Shaping a nanobody to a CoA ligase surface

How does a binder hold on to a surface where oily side chains lie right beside charged ones? It has to cover the first kind without stranding the second away from water or a partner. That is the problem at this site on 3-[(3aS,4S,7aS)-7a-methyl-1,5-dioxo-octahydro-1H-inden-4-yl]propanoyl:CoA ligase from Synergistetes bacterium ADurb.BinA166. The structures and outcomes here all come from a prediction model, and real binding may differ.

The target sequence, possibly one domain of the enzyme: MYPQEVEAILQTHPAIEQAIVVGIPHQVNGEVPKAYVKKKQGESLTPREVIDFCKKHLAHYKVPRSVEFIDAFPLSSTGKVLRRMLKKEAASNV

The starting nanobody, our first lead: QVQLQESGGGLVQAGGSLRLSCAASGSVSSKSFMGWYRQAPGKQREFVAISGSTMQDYAGSVKGRFTISRDNAKNTVYLQMNSLEPEDTAVYYCNVGGSSGRYWGQGTQVTVSA

A model of the two together, with the target as the first chain:
Amino acid sequence: MYPQEVEAILQTHPAIEQAIVVGIPHQVNGEVPKAYVKKKQGESLTPREVIDFCKKHLAHYKVPRSVEFIDAFPLSSTGKVLRRMLKKEAASNV
Amino acid sequence: QVQLQESGGGLVQAGGSLRLSCAASGSVSSKSFMGWYRQAPGKQREFVAISGSTMQDYAGSVKGRFTISRDNAKNTVYLQMNSLEPEDTAVYYCNVGGSSGRYWGQGTQVTVSA
């Protein structure tokens, strides 16, 4: 899984402020990517548009399987995103 | 807009227990993250515990002693604190993140005496 590469591509999108990509379990592929996306203020964006954007820039297996929008990421003591918590939430809804 | 009100802080002897509550007013999605942070005098605010829709996470220093729980019908998150130590002394802050931004409560003091 290459979450940082997918995140970097997503963050080139003019309507995206920040993206965090986690792997979630998949019966066939082991893990597939899910993207948590914070939109820039005032922007309109759909999960389909995010996925289509990724298809233009990434190999098929790197394209997020799902997209969820979020306004405020869960934070650690140091103010970094709690990736472990996002991964747990994403996996629990598989 | 979301407003947060913490309660349940106080003075307790080491080894004792307290239960903190945080009630949110306004619209809070079940997919929001609700959590607890704390700040001791002279230290940075630190993560304690967080609850999402189905999963929870804890700082290592409190794992096994503290339990976060959530009542979505009441828009309330709880922190059950057992086996309290003097090092747990801090102002405890409720936090909501996810939809509609990030919100903090005013804090509730927890003091654990030796």

Residues are numbered sequentially along each chain, without an antibody scheme. Every replacement is in the nanobody, and each candidate is made from the current lead and compared with it.

Problem: What does adding a methyl group to CDR2 with Gly52Ala do?

Solution: Predicted binding is much weaker. Gly52 only grazes the target's Met85 and Glu89, and with alanine the model cannot place the nanobody reliably. There may be no room for a side chain, or the loop may need a backbone shape that glycine allows.

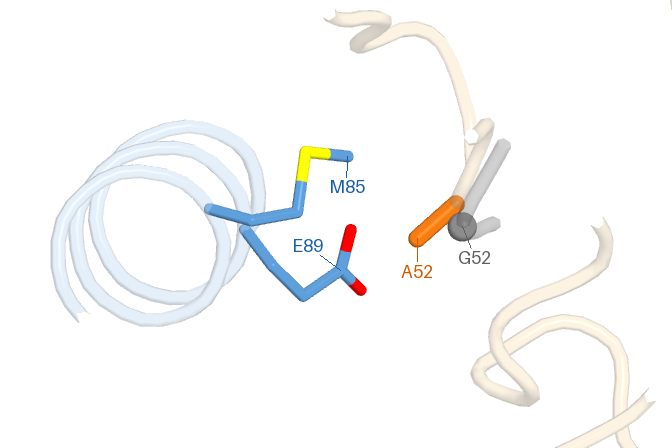
Gly52Ala near the target's Met85 and Glu89, with the old side chain gray, the new one orange and target residues blue. Dashes in these pictures mark polar contacts in a single prediction; some don't hold up in repeat predictions, and the text doesn't count them.

Problem: How does Ser100Asn fare in CDR3?

Solution: Predicted binding is about the same. The backbone of Ser100 hydrogen bonds to the target's Asp71, while asparagine bonds to the target's Gln41 instead. This looks like an even trade, and the lead stays.

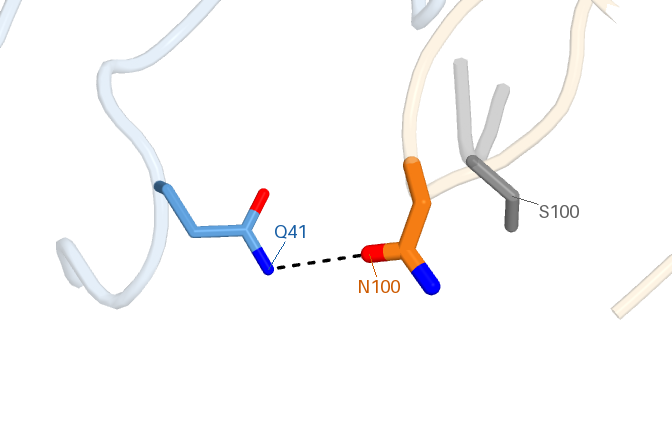
Ser100Asn and the target's Gln41, with the old binder laid onto the new pose.

Problem: What happens when CDR2 receives Met55Phe/Asp57Ile?

Solution: The calculation strongly disfavors the pair. Met55 rests against the target's Lys88 and Ser92, and Asp57 forms salt bridges with its Arg84 and Lys88. The candidate has no dependable pose. Losing the negative charge is a plausible cause, but the replacements are not tested separately.

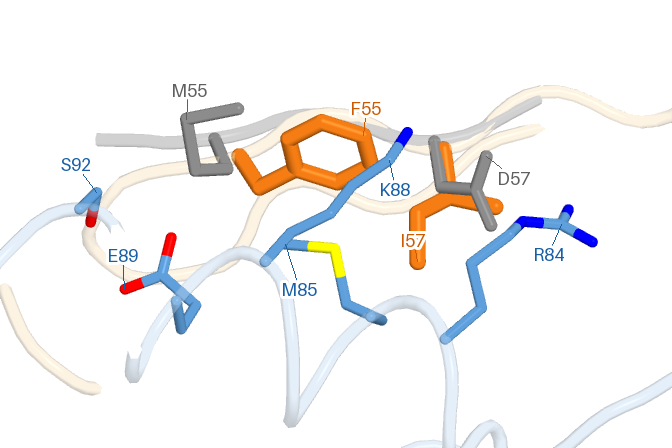
Met55Phe/Asp57Ile laid onto the earlier pose, with the target's Arg84, Met85, Lys88, Glu89 and Ser92.

Problem: What is the effect of Ser53Leu, also in CDR2?

Solution: This candidate is predicted to bind much worse. Ser53 hydrogen bonds to the target's Glu89 through both backbone and side chain. Leucine keeps the backbone bond but lays hydrocarbon against the acidic residue. The nanobody's Phe47 also loses the target's Ser76 and Ser77, suggesting that the bulkier group shifts the pose.

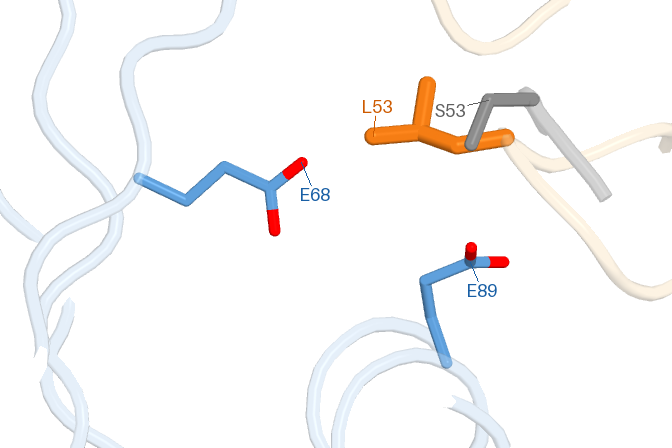
Ser53Leu with the target's Glu68 and Glu89, the old binder laid onto the new pose.

Problem: What comes of trading a CDR1 ring for a flexible chain with Phe33Met?

Solution: Predicted binding is weaker. Phe33 spans the target's Ile70, Pro74, Met85, Leu86 and Glu89. Methionine no longer reaches Ile70 or Leu86, so it probably fills this largely hydrophobic patch less well.

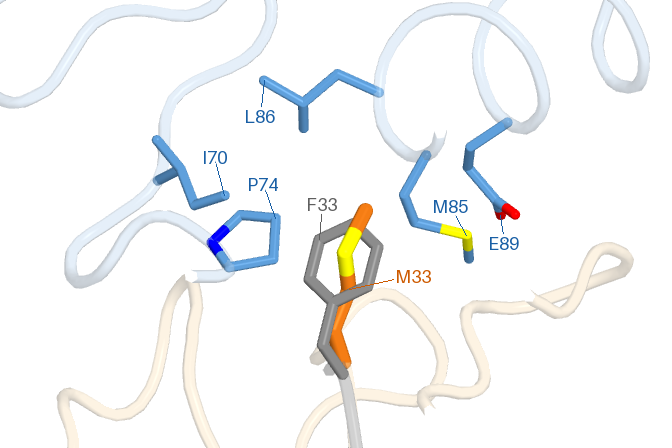
Phe33Met among the target's Ile70, Pro74, Met85, Leu86 and Glu89.

Problem: How does Ile50Val, which trims one carbon from CDR2, compare?

Solution: The calculation favors it, and it becomes the current lead. Ile50 touches the target's Pro74, Leu82 and Met85, whereas valine keeps only Met85. Nearby, the nanobody's Thr54 gains a hydrogen bond to the target's Glu89, but that also appears in less successful candidates. The smaller side chain may simply let the surfaces settle together.

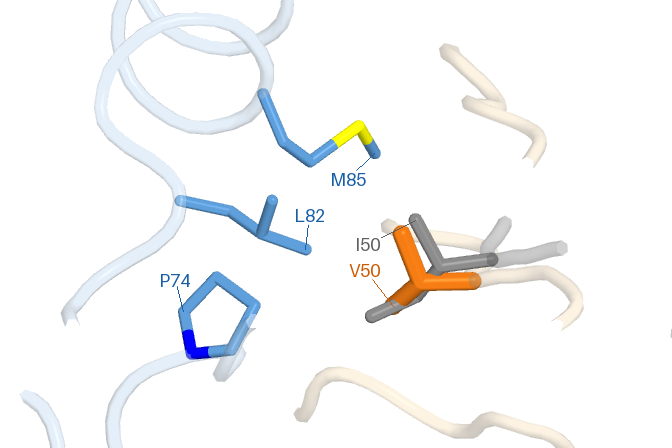
Ile50Val beside the target's Pro74, Leu82 and Met85.

Problem: What does removing a CDR3 side chain with Ser100Gly do?

Solution: Predicted binding is stronger, and the replacement is carried forward. In this background neither serine nor glycine holds a consistent contact with the target, so contacts do not explain the gain. Glycine might ease the turn of the loop.

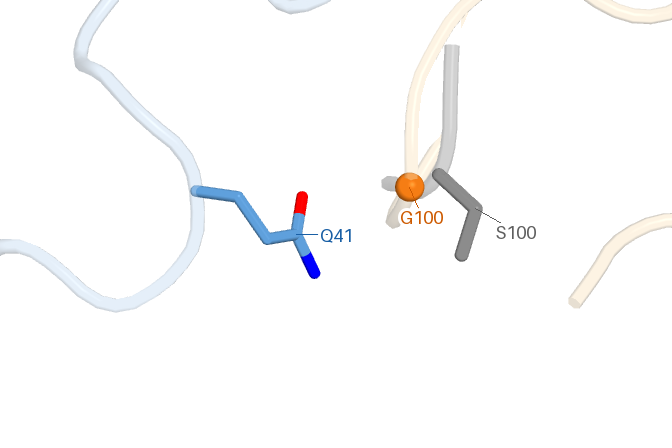
Ser100Gly shown with the target's Gln41.

Problem: How does Lys31Arg/Thr54His, spanning CDR1 and CDR2, perform?

Solution: The pair is predicted to bind worse. Lys31 only brushes the target's Glu68. Arginine makes a salt bridge there, but also approaches the like charge of the target's Lys34. Histidine loses Thr54's side-chain hydrogen bonds to the target's Glu89 and Ser92, merely leaning on the serine. Either cost could outweigh the new bridge.

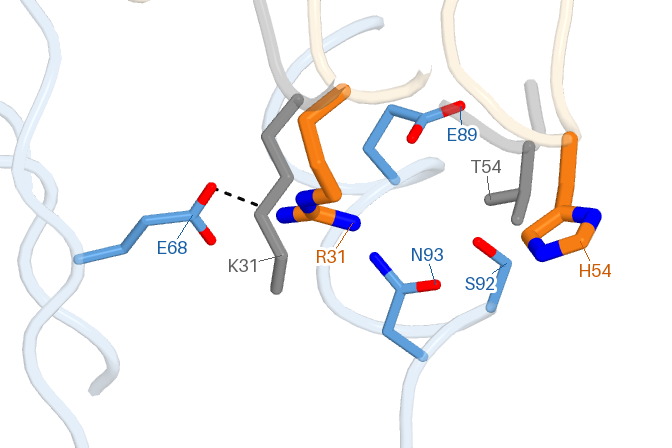
Lys31Arg/Thr54His with the target's Glu68, Glu89, Ser92 and Asn93.

Problem: What about a larger CDR1 ring, Phe33Trp?

Solution: It is strongly disfavored by the calculation. Tryptophan touches the same target residues as phenylalanine, so its partners alone do not explain this. The nanobody's Tyr37 does lose its packing against the target's Leu75, perhaps a sign of crowding. With the methionine result, this suggests a patch suited to phenylalanine's size and shape.

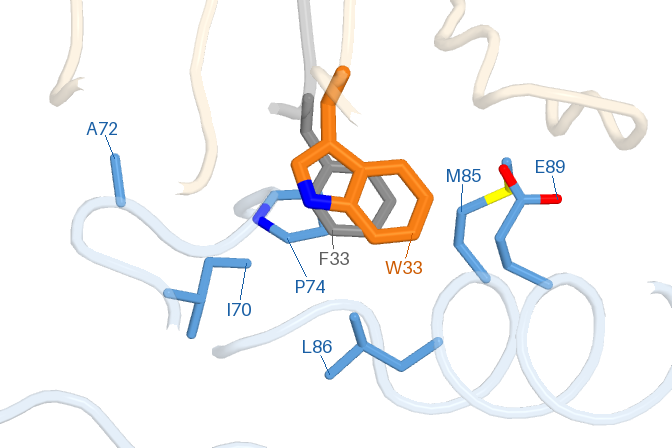
Phe33Trp among the target's Ile70, Ala72, Pro74, Met85, Leu86 and Glu89.

Problem: What does Ser32Leu do next door in CDR1?

Solution: Predicted binding becomes much weaker. Ser32 lightly touches the target's Asp71, and leucine finds no lasting partner. The nanobody's Lys31 gains a salt bridge to the target's Glu68, but Thr54 and Met55 lose hydrogen bonds to the target's Glu89. The effect may therefore travel through a shift of the loops.

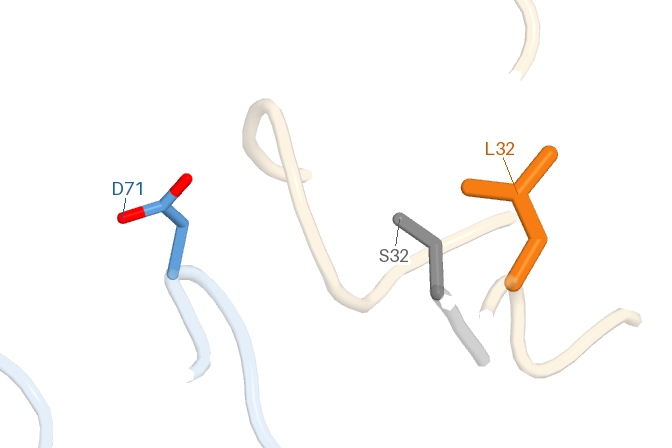
Ser32Leu near the target's Asp71.

Problem: How does CDR3 respond to Gly97Ser/Ser99Leu?

Solution: This candidate is predicted to bind better and becomes the current lead. Gly97 hardly meets the target, but serine sits against its Ala72. Leu99 skims the target's Phe69, Ile70 and Asp71, where Ser99 skimmed only Asp71. The nanobody's Gly98 regains backbone-to-backbone hydrogen bonds with Asp71 and Ala72, and the Gly100 backbone bonds to Asp71. The loop seems better seated, though neither replacement can take the credit alone.

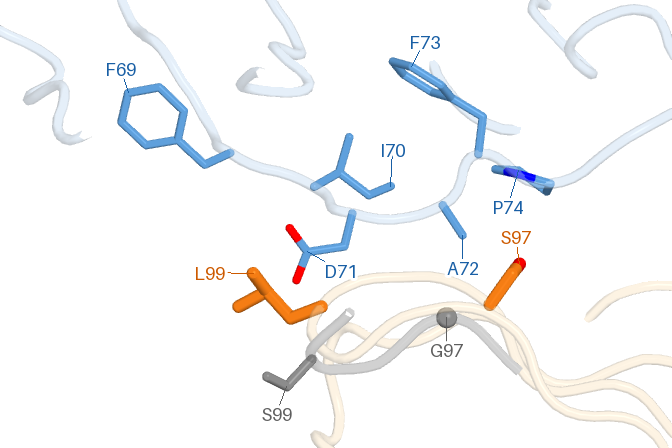
Gly97Ser/Ser99Leu along the target's Phe69 to Pro74.

Problem: What follows from Val50Met/Ser97Asn, in CDR2 and CDR3?

Solution: Predicted binding is much weaker. Methionine adds the target's Pro74 to valine's contact with Met85. Asparagine leaves the target's Ala72, bonding to its Phe73 backbone and touching Leu75. Meanwhile the nanobody's Phe47 and Gly98 lose backbone hydrogen bonds to the target's Ser77 and Asp71, respectively. Either larger side chain could be displacing these neighbors.

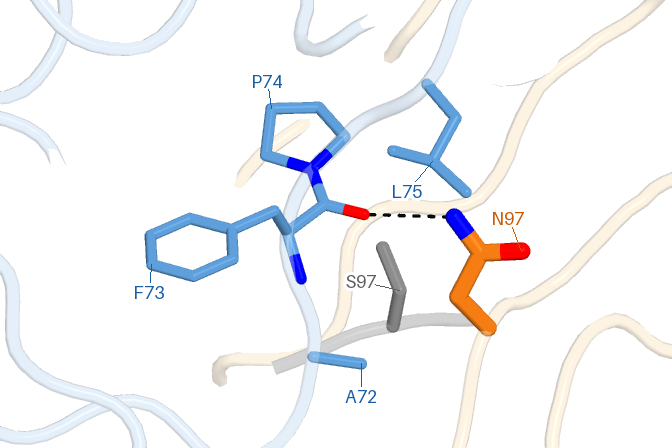
Ser97Asn beside the target's Ala72, Phe73, Pro74 and Leu75.

Problem: How does Ser97Tyr/Gly101Ala fare in CDR3?

Solution: The calculation strongly disfavors it. In the lead, Ser97 rests on the target's Ala72, and Gly101 grazes its Asp71 and Ala72. The candidate cannot be positioned with confidence. Crowding by tyrosine and the loss of a flexible glycine are both possible causes.

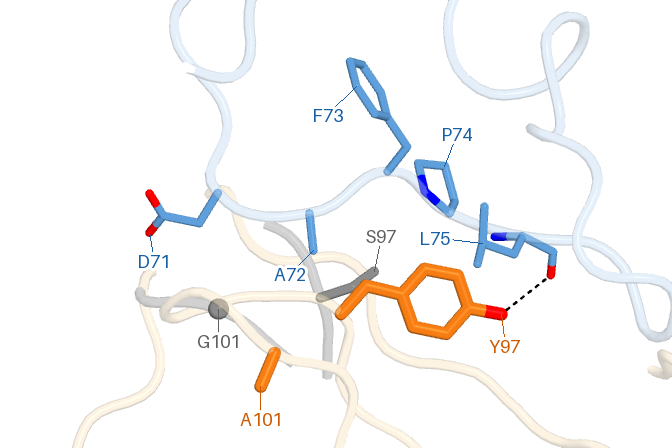
Ser97Tyr/Gly101Ala with the target's Asp71 to Leu75.

Problem: What does a negative charge in CDR2, from Ser53Asp, do?

Solution: Predicted binding is essentially unchanged, and the lead stays. Aspartate keeps the backbone hydrogen bond to the target's Glu89, but loses the side-chain bond and brings like charges close. Serine's hydroxyl thus seems dispensable, and leucine's earlier penalty more likely reflects bulk or oiliness.

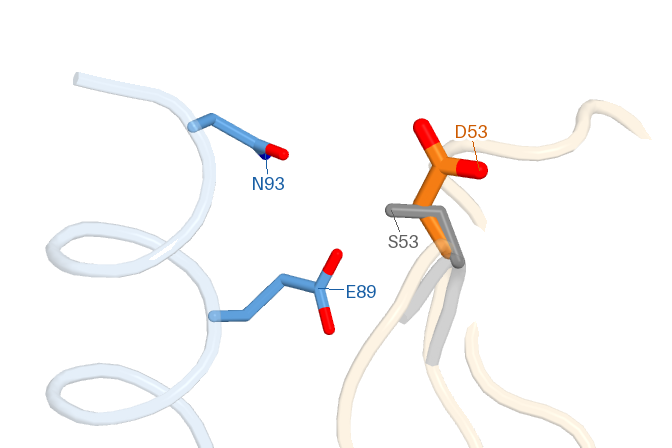
Ser53Asp near the target's Glu89 and Asn93.

Problem: How does Met55Phe/Asp57Ile perform in CDR2 of the current lead?

Solution: Again the pair is predicted to bind much worse, this time with a pose to inspect. Phenylalanine keeps the target's Lys88 but gives up Met55's contacts with Glu89 and Ser92. Isoleucine touches the target's Arg84 and Met85 but cannot replace Asp57's salt bridges. The nanobody's Thr54 and Gln56 also lose backbone hydrogen bonds, suggesting that CDR2 loosens from the helix.

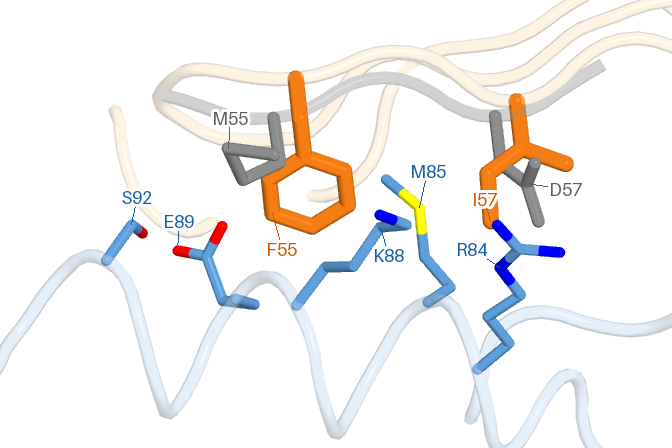
Met55Phe/Asp57Ile with the target's Arg84, Met85, Lys88, Glu89 and Ser92.

Problem: What does Gly101Tyr do in CDR3?

Solution: Predicted binding is weaker. Glycine lies lightly against the target's Asp71 and Ala72, while tyrosine makes no persistent contact. The ring may constrain the loop while offering nothing in return.

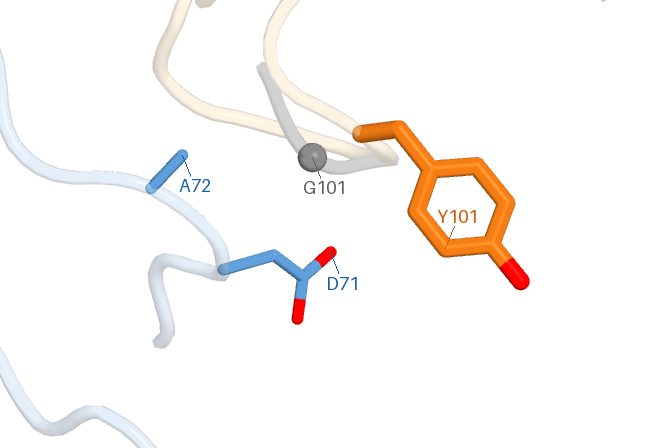
Gly101Tyr near the target's Asp71 and Ala72.

The best design carries Ile50Val/Gly97Ser/Ser99Leu/Ser100Gly. It is predicted to bind much better than the starting nanobody, with a confidently modelled interface.

Its sequence: QVQLQESGGGLVQAGGSLRLSCAASGSVSSKSFMGWYRQAPGKQREFVAVSGSTMQDYAGSVKGRFTISRDNAKNTVYLQMNSLEPEDTAVYYCNVSGLGGRYWGQGTQVTVSA

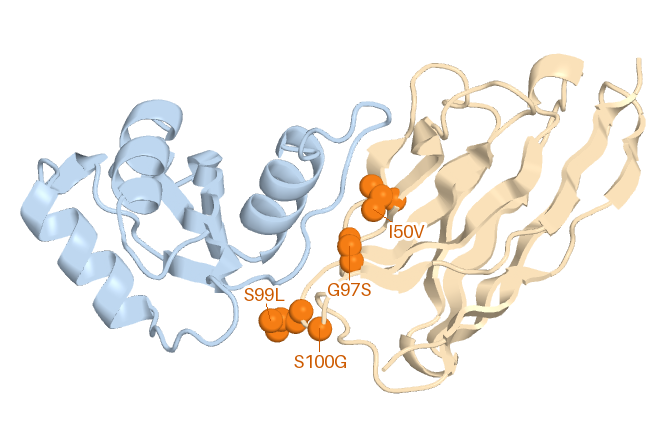
The final complex, with the target pale blue, the nanobody pale orange and side chains that differ from the start as orange spheres.

For the target's hydrophobic patch around Pro74 and Met85, the predictions favor phenylalanine at nanobody position 33 and a compact valine at 50. Along the target's helix, they favor glycine at 52, a small polar residue at 53, and keeping Thr54, Met55 and Asp57. These last three hydrogen bond to Glu89 and pair a negative charge with Arg84 and Lys88, though they were only changed in pairs.

At the target's Asp71 and Ala72, the predictions favor close backbone contact through the nanobody's Gly98, with Ser97 and Leu99 together and glycines at 100 and 101. The nanobody's Tyr37, Phe47 and Arg102, never varied, hold the target's loop from Ala72 to Ser77.

The main thing to avoid is added bulk at nanobody positions 32, 33, 52, 53 and 101, and possibly at 50 and beyond serine at 97. The calculation disfavors such candidates even when they bring new contacts.